Q: The target is a bacterial acylphosphatase: MSPDKVAAHIIISGVVQGVGFRYFVYRKAGEYNLKGYVRNLYNEDVEIEVEGDKGMILDFIKDLKIGPRSAHVTGVNIEWKEFENSYPDFQIKF

The starting binder is a nanobody: EVQLVESGGGLVQPGGSLRLSCAASGFNGIILEMSWVRQAPGKGLEWVANIIVINGETDYVDSVKGRFTISRDNAKKSLYLQMNSLRAEDTAVYYCMAFVKFPGPKIIRPDYRGQGTLVTVSS

Predicted complex (target, then binder):
């Protein structure tokens, strides 16, 4: 097990649904070689789980704080977790 | 209720082109974004492209960038996917997706998906 691998559960708040946020996340996760999922929540937040290299997750989070052009991110809540190799790929959950 | 009907799939040779269409009907809400996703045999859903309705912004997965073009006809409320330079790995069932906002409480079913249209790229 690489000592640099971790996981995170991330909640994004703001104007983040209906603005291409999930597809932005999917593309960014691929760029950083991260596994996990993204989905819309009923309370209008976006939920993300990621696992992979800690440095890549930190860069990913910087991109999440910006979001795609049409989004307006007002909050990012991060819960760090142990890497458990739980995901074979990154998926959008509909 | 919202219905999405895809069409335009078929058998095509590598290097060929197809244009997929998606007709949307039955709206009591506002479509905020639309997308194409695909499912190759034995695989999960892969996002292909999306369009944001209000400003027309588009984005694509890297593997189709430069070959596929997503577009929308606002008057007909139709979504299109022009697929050029098709490859065997593009073989999949293609689904039209819509994220719809309904009047009333903010919590609503976020996405609708059609029945899909099969694209086969083979000699």

How does it sit?

A: All structures and binding outcomes here are computed predictions, not measurements. Numbering runs sequentially along each chain, without an antibody scheme. Binder Glu33 hydrogen-bonds to the backbone of target Gly20 and, with Ser35, Trp47 and Asn50, surrounds the target's helical Tyr23. Binder Glu57, Asp59 and Asp111 form salt bridges with target Arg69, Arg27 and Arg22, respectively.

Q: What happens with binder Met97 to Gln and Asp111 to Ser, in CDR3?

A: Both original residues touch target Phe94, and Asp111 pairs with Arg22. The variant is predicted to bind worse. Gln97 keeps its contact, but Ser111 only grazes Arg22, suggesting the lost charge pair matters.

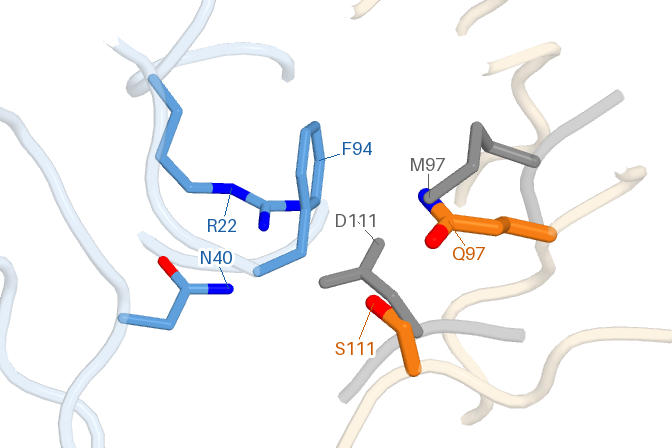
Asp111 to Ser and Met97 to Gln near target Arg22 and Phe94, with old side chains gray, new ones orange and target residues blue. In every panel, a dashed line is a polar contact in that particular model; the text follows the consensus of the predictions, so the two can differ.

Q: And Ile107 to Gly with Arg109 to Tyr?

A: In CDR3, Ile107 rests on target Tyr42, while Arg109 has no lasting contact. This scores level with the start. Tyr109 takes over the Tyr42 contact, perhaps compensating.

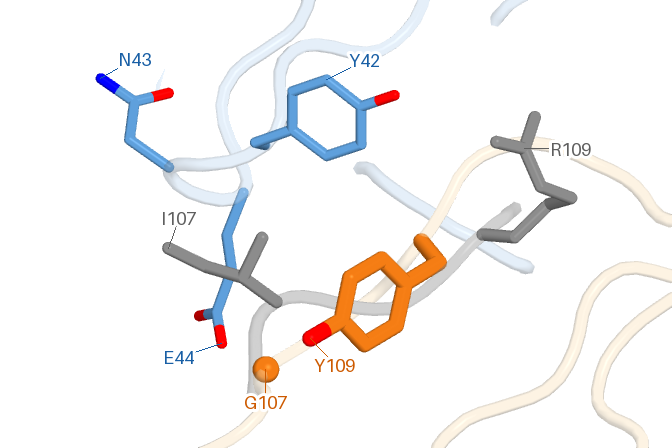
Arg109 to Tyr and Ile107 to Gly near target Tyr42.

Q: Asn50 to Thr with Met97 to Ala?

A: Asn50, in CDR2, touches target Tyr23, and Met97 touches Phe94. The pair is predicted to be harmless. Thr50 holds its contact and Ala97 makes none, so the methionine seems dispensable.

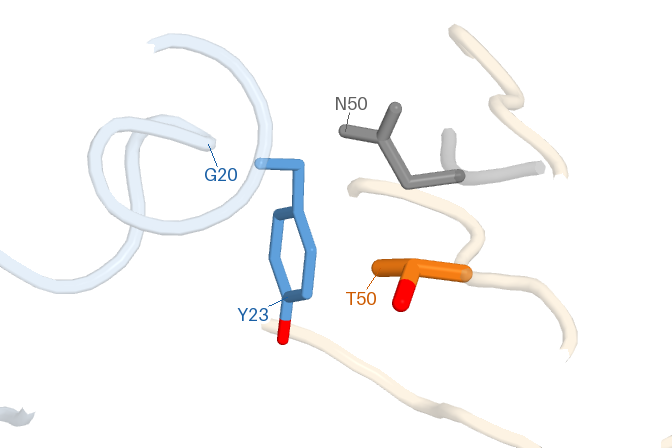
Asn50 to Thr near target Gly20 and Tyr23.

Q: Glu57 to Ser with Asp111 to Gly?

A: These acids pair with target Arg69 and Arg22. The variant is a poorer predicted binder. Both salt bridges vanish, as does binder Glu33's bond to Gly20, so the cause is not isolated.

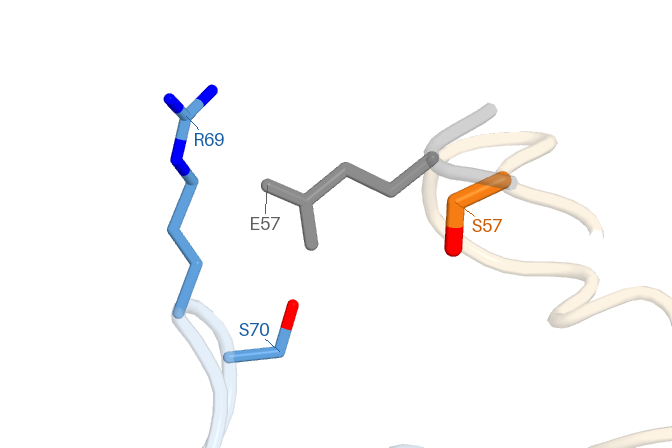
Glu57 to Ser near target Arg69 and Ser70.

Q: What about Leu32 to Met and Asp59 to Tyr?

A: Leu32, in CDR1, brushes target Gly18, and Asp59, in CDR2, pairs with Arg27. Predicted binding is about unchanged. Met32 settles against Gly18 and Tyr59 against target Tyr23, possibly offsetting the lost bridge.

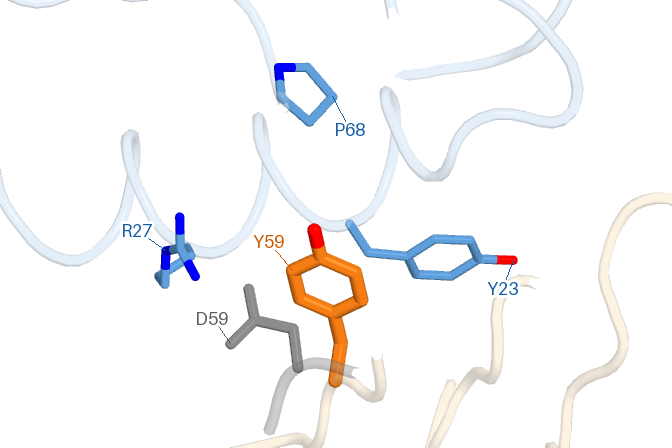
Asp59 to Tyr near target Tyr23 and Arg27.

Q: Ile52 to Trp with Lys106 to Arg?

A: Ile52, in CDR2, lies against target Val19, while Lys106 has no steady partner. This scores below the start. Trp52 adds a hydrogen bond to Val19's backbone and Arg106 stays free. Binder Glu57 loses its bond to target Ser70, but the contacts offer no clear explanation.

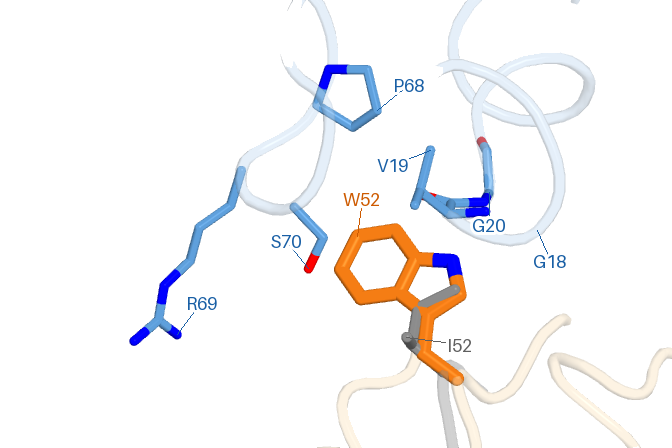
Ile52 to Trp near target Val19, Gly20 and Ser70.

Q: Ser35 to Phe with Glu57 to Gly?

A: Ser35, in CDR1, hydrogen-bonds to target Tyr23, and Glu57 engages Arg69 and Ser70. The substitutions are predicted to be harmless. Phe35 reaches target Phe94 while Gly57 loses contact, suggesting the Arg69 bridge is expendable.

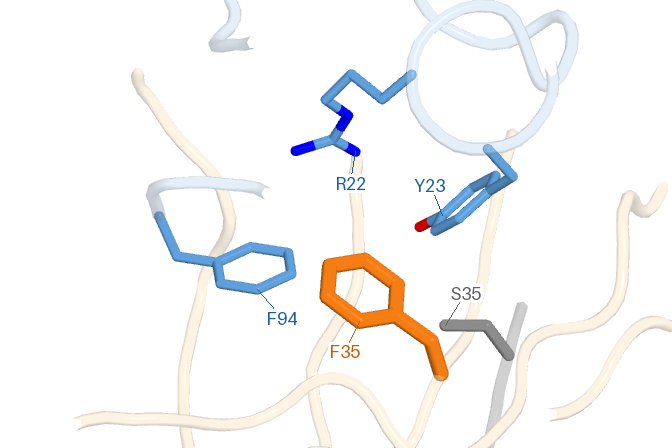
Ser35 to Phe near target Tyr23 and Phe94.

Q: Glu33 to Trp with Asn55 to Ile?

A: Glu33, in CDR1, contacts target Gly18, Gly20 and Tyr23, and Asn55 hydrogen-bonds to Ser70. The variant is predicted to bind far worse, and no reliable arrangement emerges. Tryptophan may be too bulky beside the glycine-rich loop, though either substitution could be responsible.

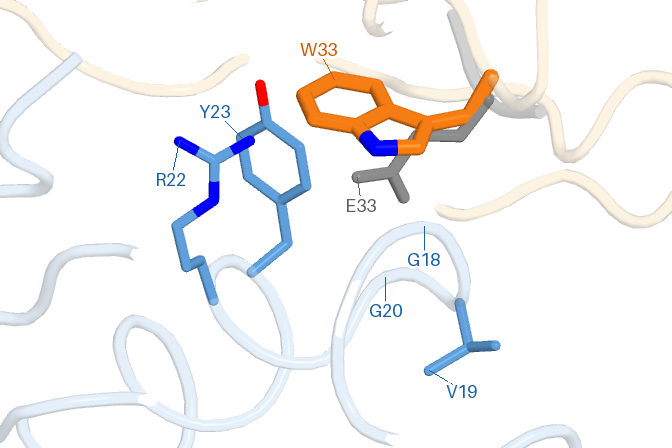
Glu33 to Trp near target Gly18, Gly20 and Tyr23.

Q: How about Phe99 to Trp and Asp111 to Tyr?

A: Phe99, in CDR3, covers target Gln17 and Gly18, and Asp111 pairs with Arg22. This is a poorer predicted binder. Trp99 touches target Gln17 and Asn40, while Tyr111 hydrogen-bonds to Arg22, probably a weak replacement for a charge pair.

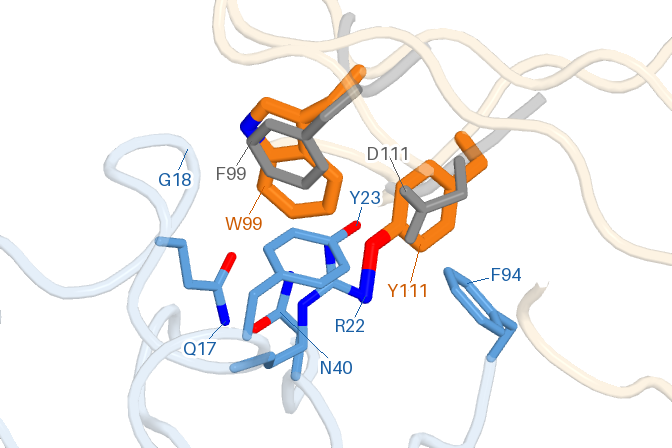
Phe99 to Trp and Asp111 to Tyr near target Gln17, Arg22 and Asn40.

Q: Asn50 to Thr with Glu57 to Ser?

A: Asn50 meets target Tyr23, and Glu57 meets Arg69 and Ser70. The variant scores about the same as the start. Thr50 keeps its contact and Ser57 has none. That tolerance points to Asp111 to Gly as the likely liability in Ser57's earlier pairing.

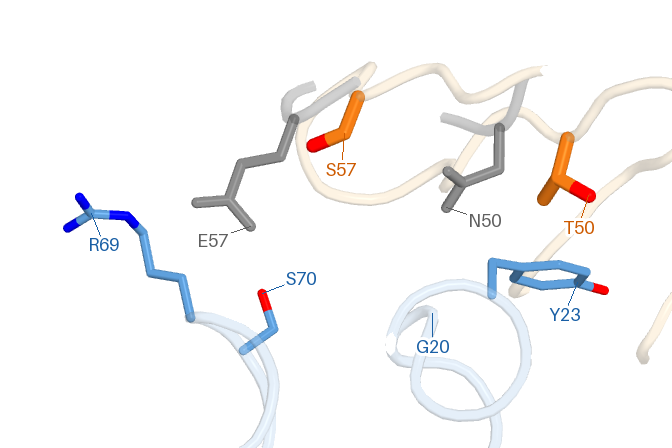
Glu57 to Ser and Asn50 to Thr near target Tyr23, Arg69 and Ser70.

Q: Leu32 to Lys with Glu57 to Arg?

A: Leu32 skims target Gly18, and Glu57 pairs with Arg69. Predicted binding hardly changes. Lys32 leans on Gly18, and Arg57 sits by Arg69 despite their like charges. A new bridge from binder Asp62 to target Arg27 may compensate.

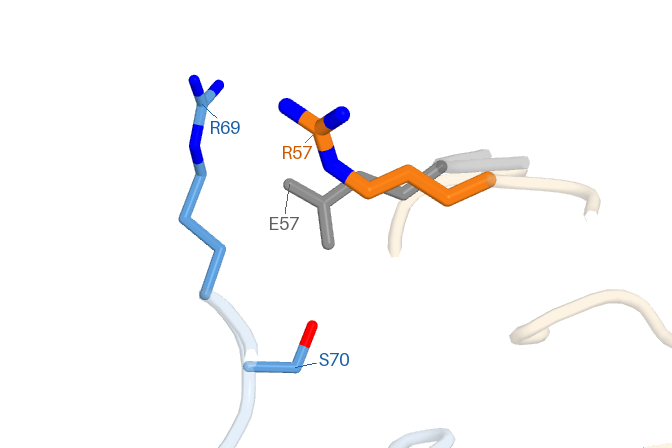
Glu57 to Arg near target Arg69 and Ser70.

Q: Asn28 to Ile with Ile107 to Arg?

A: Asn28, in CDR1, has no stable contact, and Ile107 touches target Tyr42. This is predicted to be harmless. Ile28 stays free, and Arg107 trades packing for a salt bridge with target Glu44, apparently an even exchange.

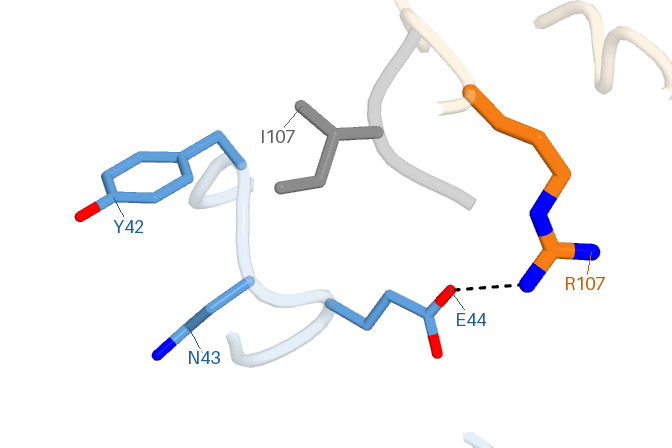
Ile107 to Arg near target Tyr42 and Glu44.

Q: Phe99 to Leu with Arg109 to Thr?

A: Phe99 lies on target Gln17 and Gly18, while Arg109 lacks a steady partner. The variant is predicted to bind better and becomes the running best. Leu99 touches the target only lightly, and Thr109 makes no lasting contact. Binder Glu33 gains bonds to the backbone of target Gly18 and Val19, so the smaller leucine may let that loop settle closer.

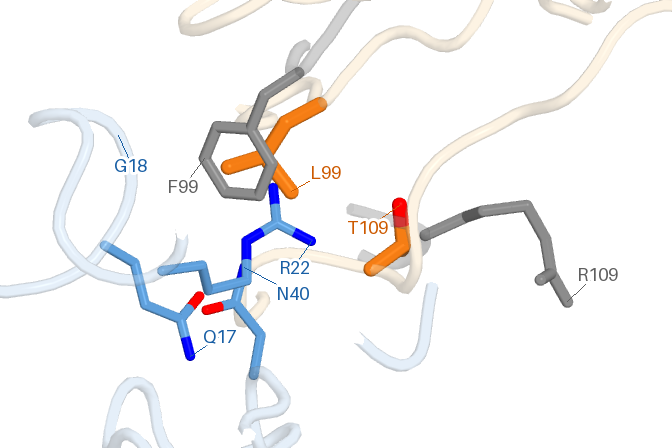
Phe99 to Leu and Arg109 to Thr near target Gln17 and Gly18.

Q: On that design, Ser35 to Ile with Asn50 to Thr?

A: Ser35 now only grazes target Tyr23 and Phe94, and Asn50 touches Tyr23. This scores above the running best, and both substitutions carry forward. Ile35 makes a nonpolar contact with Phe94, and Thr50 hydrogen-bonds to Tyr23; either could help.

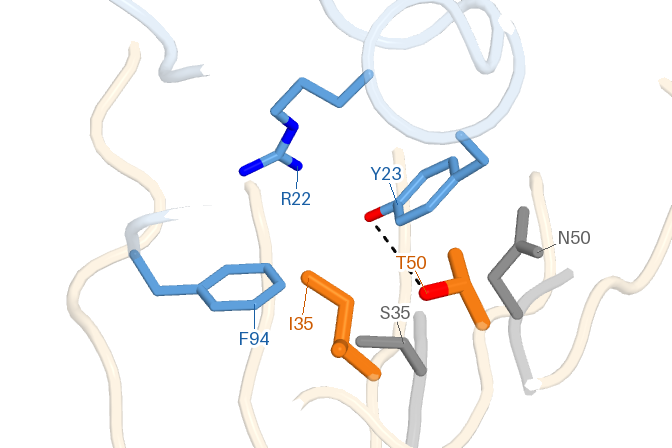
Ser35 to Ile and Asn50 to Thr near target Tyr23 and Phe94.

Q: Thr50 back to Asn, with Pro110 to Trp?

A: Thr50 bonds to target Tyr23, while Pro110, in CDR3, has no steady contact. This is a better predicted binder and becomes the running best. Trp110 lies against target Tyr42, and binder Leu99 and Thr109 reach target Gln17. The added packing plausibly outweighs the hydrogen bond lost at position 50.

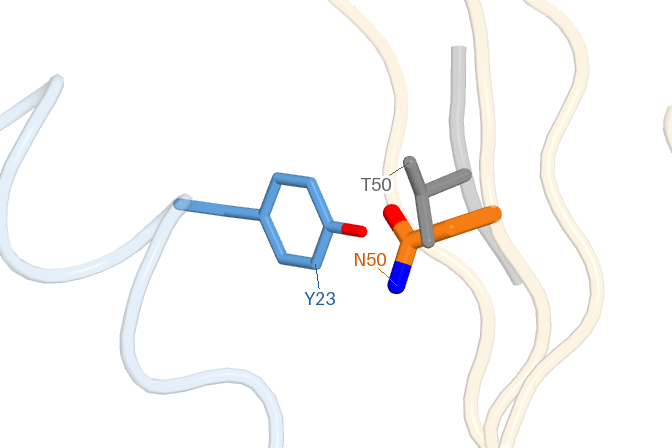
Thr50 to Asn near target Tyr23.

Q: Leu32 to Ser with Ile35 to Met?

A: Leu32 now rests on target Gly18, and Ile35 on Phe94. The variant scores far below the running best. Ser32 scarcely reaches Gly18, while Met35 keeps its contact. Lost packing or methionine's flexibility may contribute, but the contacts do not explain so large a drop.

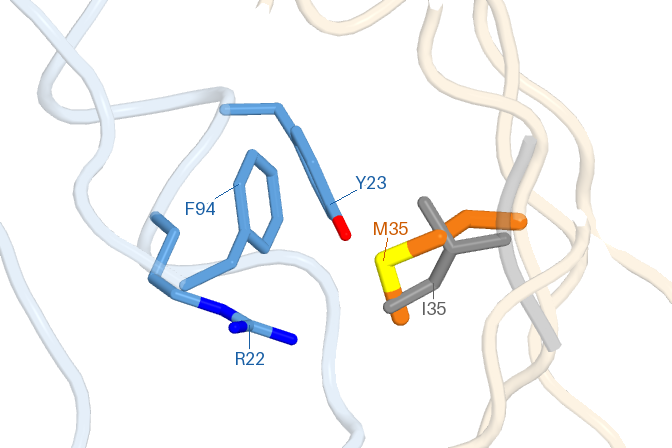
Ile35 to Met near target Tyr23 and Phe94.

Q: Ile52 to Val with Asp111 to Glu?

A: Ile52 touches target Gly18 and Val19, and Asp111 pairs with Arg22. This scores level with the running best, which stays. Val52 only brushes the loop, while Glu111 preserves the salt bridge, suggesting that charge matters more than length there.

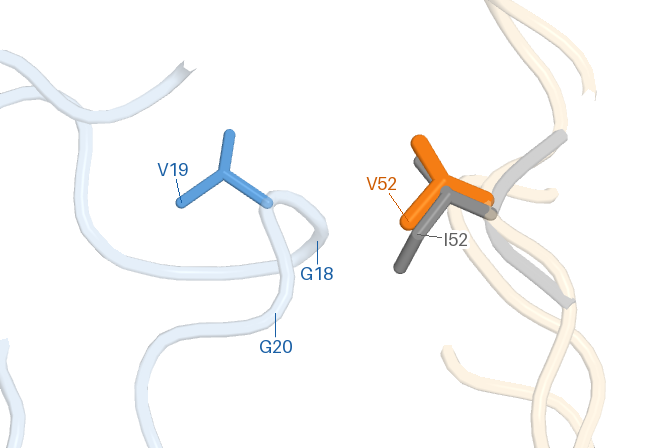
Ile52 to Val near target Gly18, Val19 and Gly20.

Q: Asn50 to Thr with Leu99 to Val?

A: Asn50 touches target Tyr23, and Leu99 touches Gln17. The pair is predicted to be very harmful. Thr50 bonds to Tyr23, but Val99 loses Gln17, and binder Thr109 loses its bonds to the backbone of target Leu41 and Tyr42. Since Thr50 is tolerated in other variants, the shorter valine is the likelier cause.

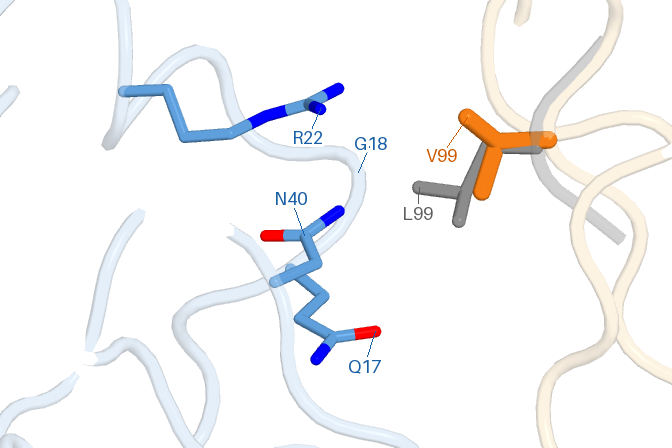
Leu99 to Val near target Gln17 and Arg22.

Q: Which design is best overall?

A: The one carrying Ser35 to Ile, Phe99 to Leu, Arg109 to Thr and Pro110 to Trp. It is predicted to bind far better than the start, with a confidently modelled interface.

Its sequence is: EVQLVESGGGLVQPGGSLRLSCAASGFNGIILEMIWVRQAPGKGLEWVANIIVINGETDYVDSVKGRFTISRDNAKKSLYLQMNSLRAEDTAVYYCMALVKFPGPKIITWDYRGQGTLVTVSS

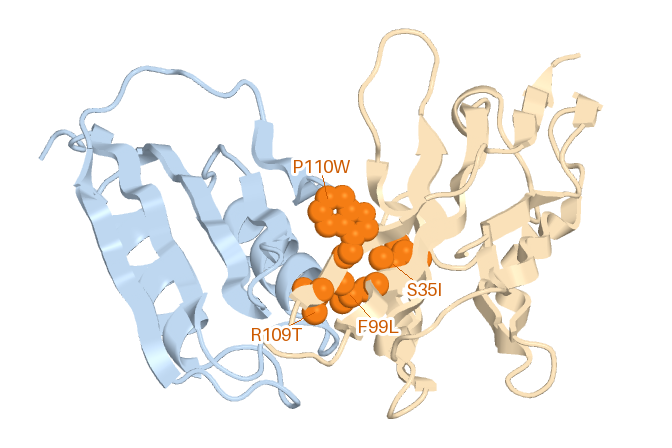
The final complex, with the target pale blue, the binder pale orange and side chains that differ from the start as orange spheres.

Q: What does this target want from a binder?

A: The predictions favor acids facing target Arg22: Asp or Glu at binder position 111, and Glu33, which also hydrogen-bonds to target Tyr23. Around them they favor nonpolar packing, with binder Leu32 on target Gly18, Ile35 and framework Trp47 on Phe94, Leu99 on Gln17, and Trp110 on Tyr42. The small, polar binder Thr109 adds bonds to the target's backbone, while binder positions 57 and 107 tolerate variety.

They disfavor an uncharged residue at 111, tryptophan at 33 or 52, valine at 99, and Ser32 together with Met35. Because the substitutions come in pairs, each single-position preference remains an inference.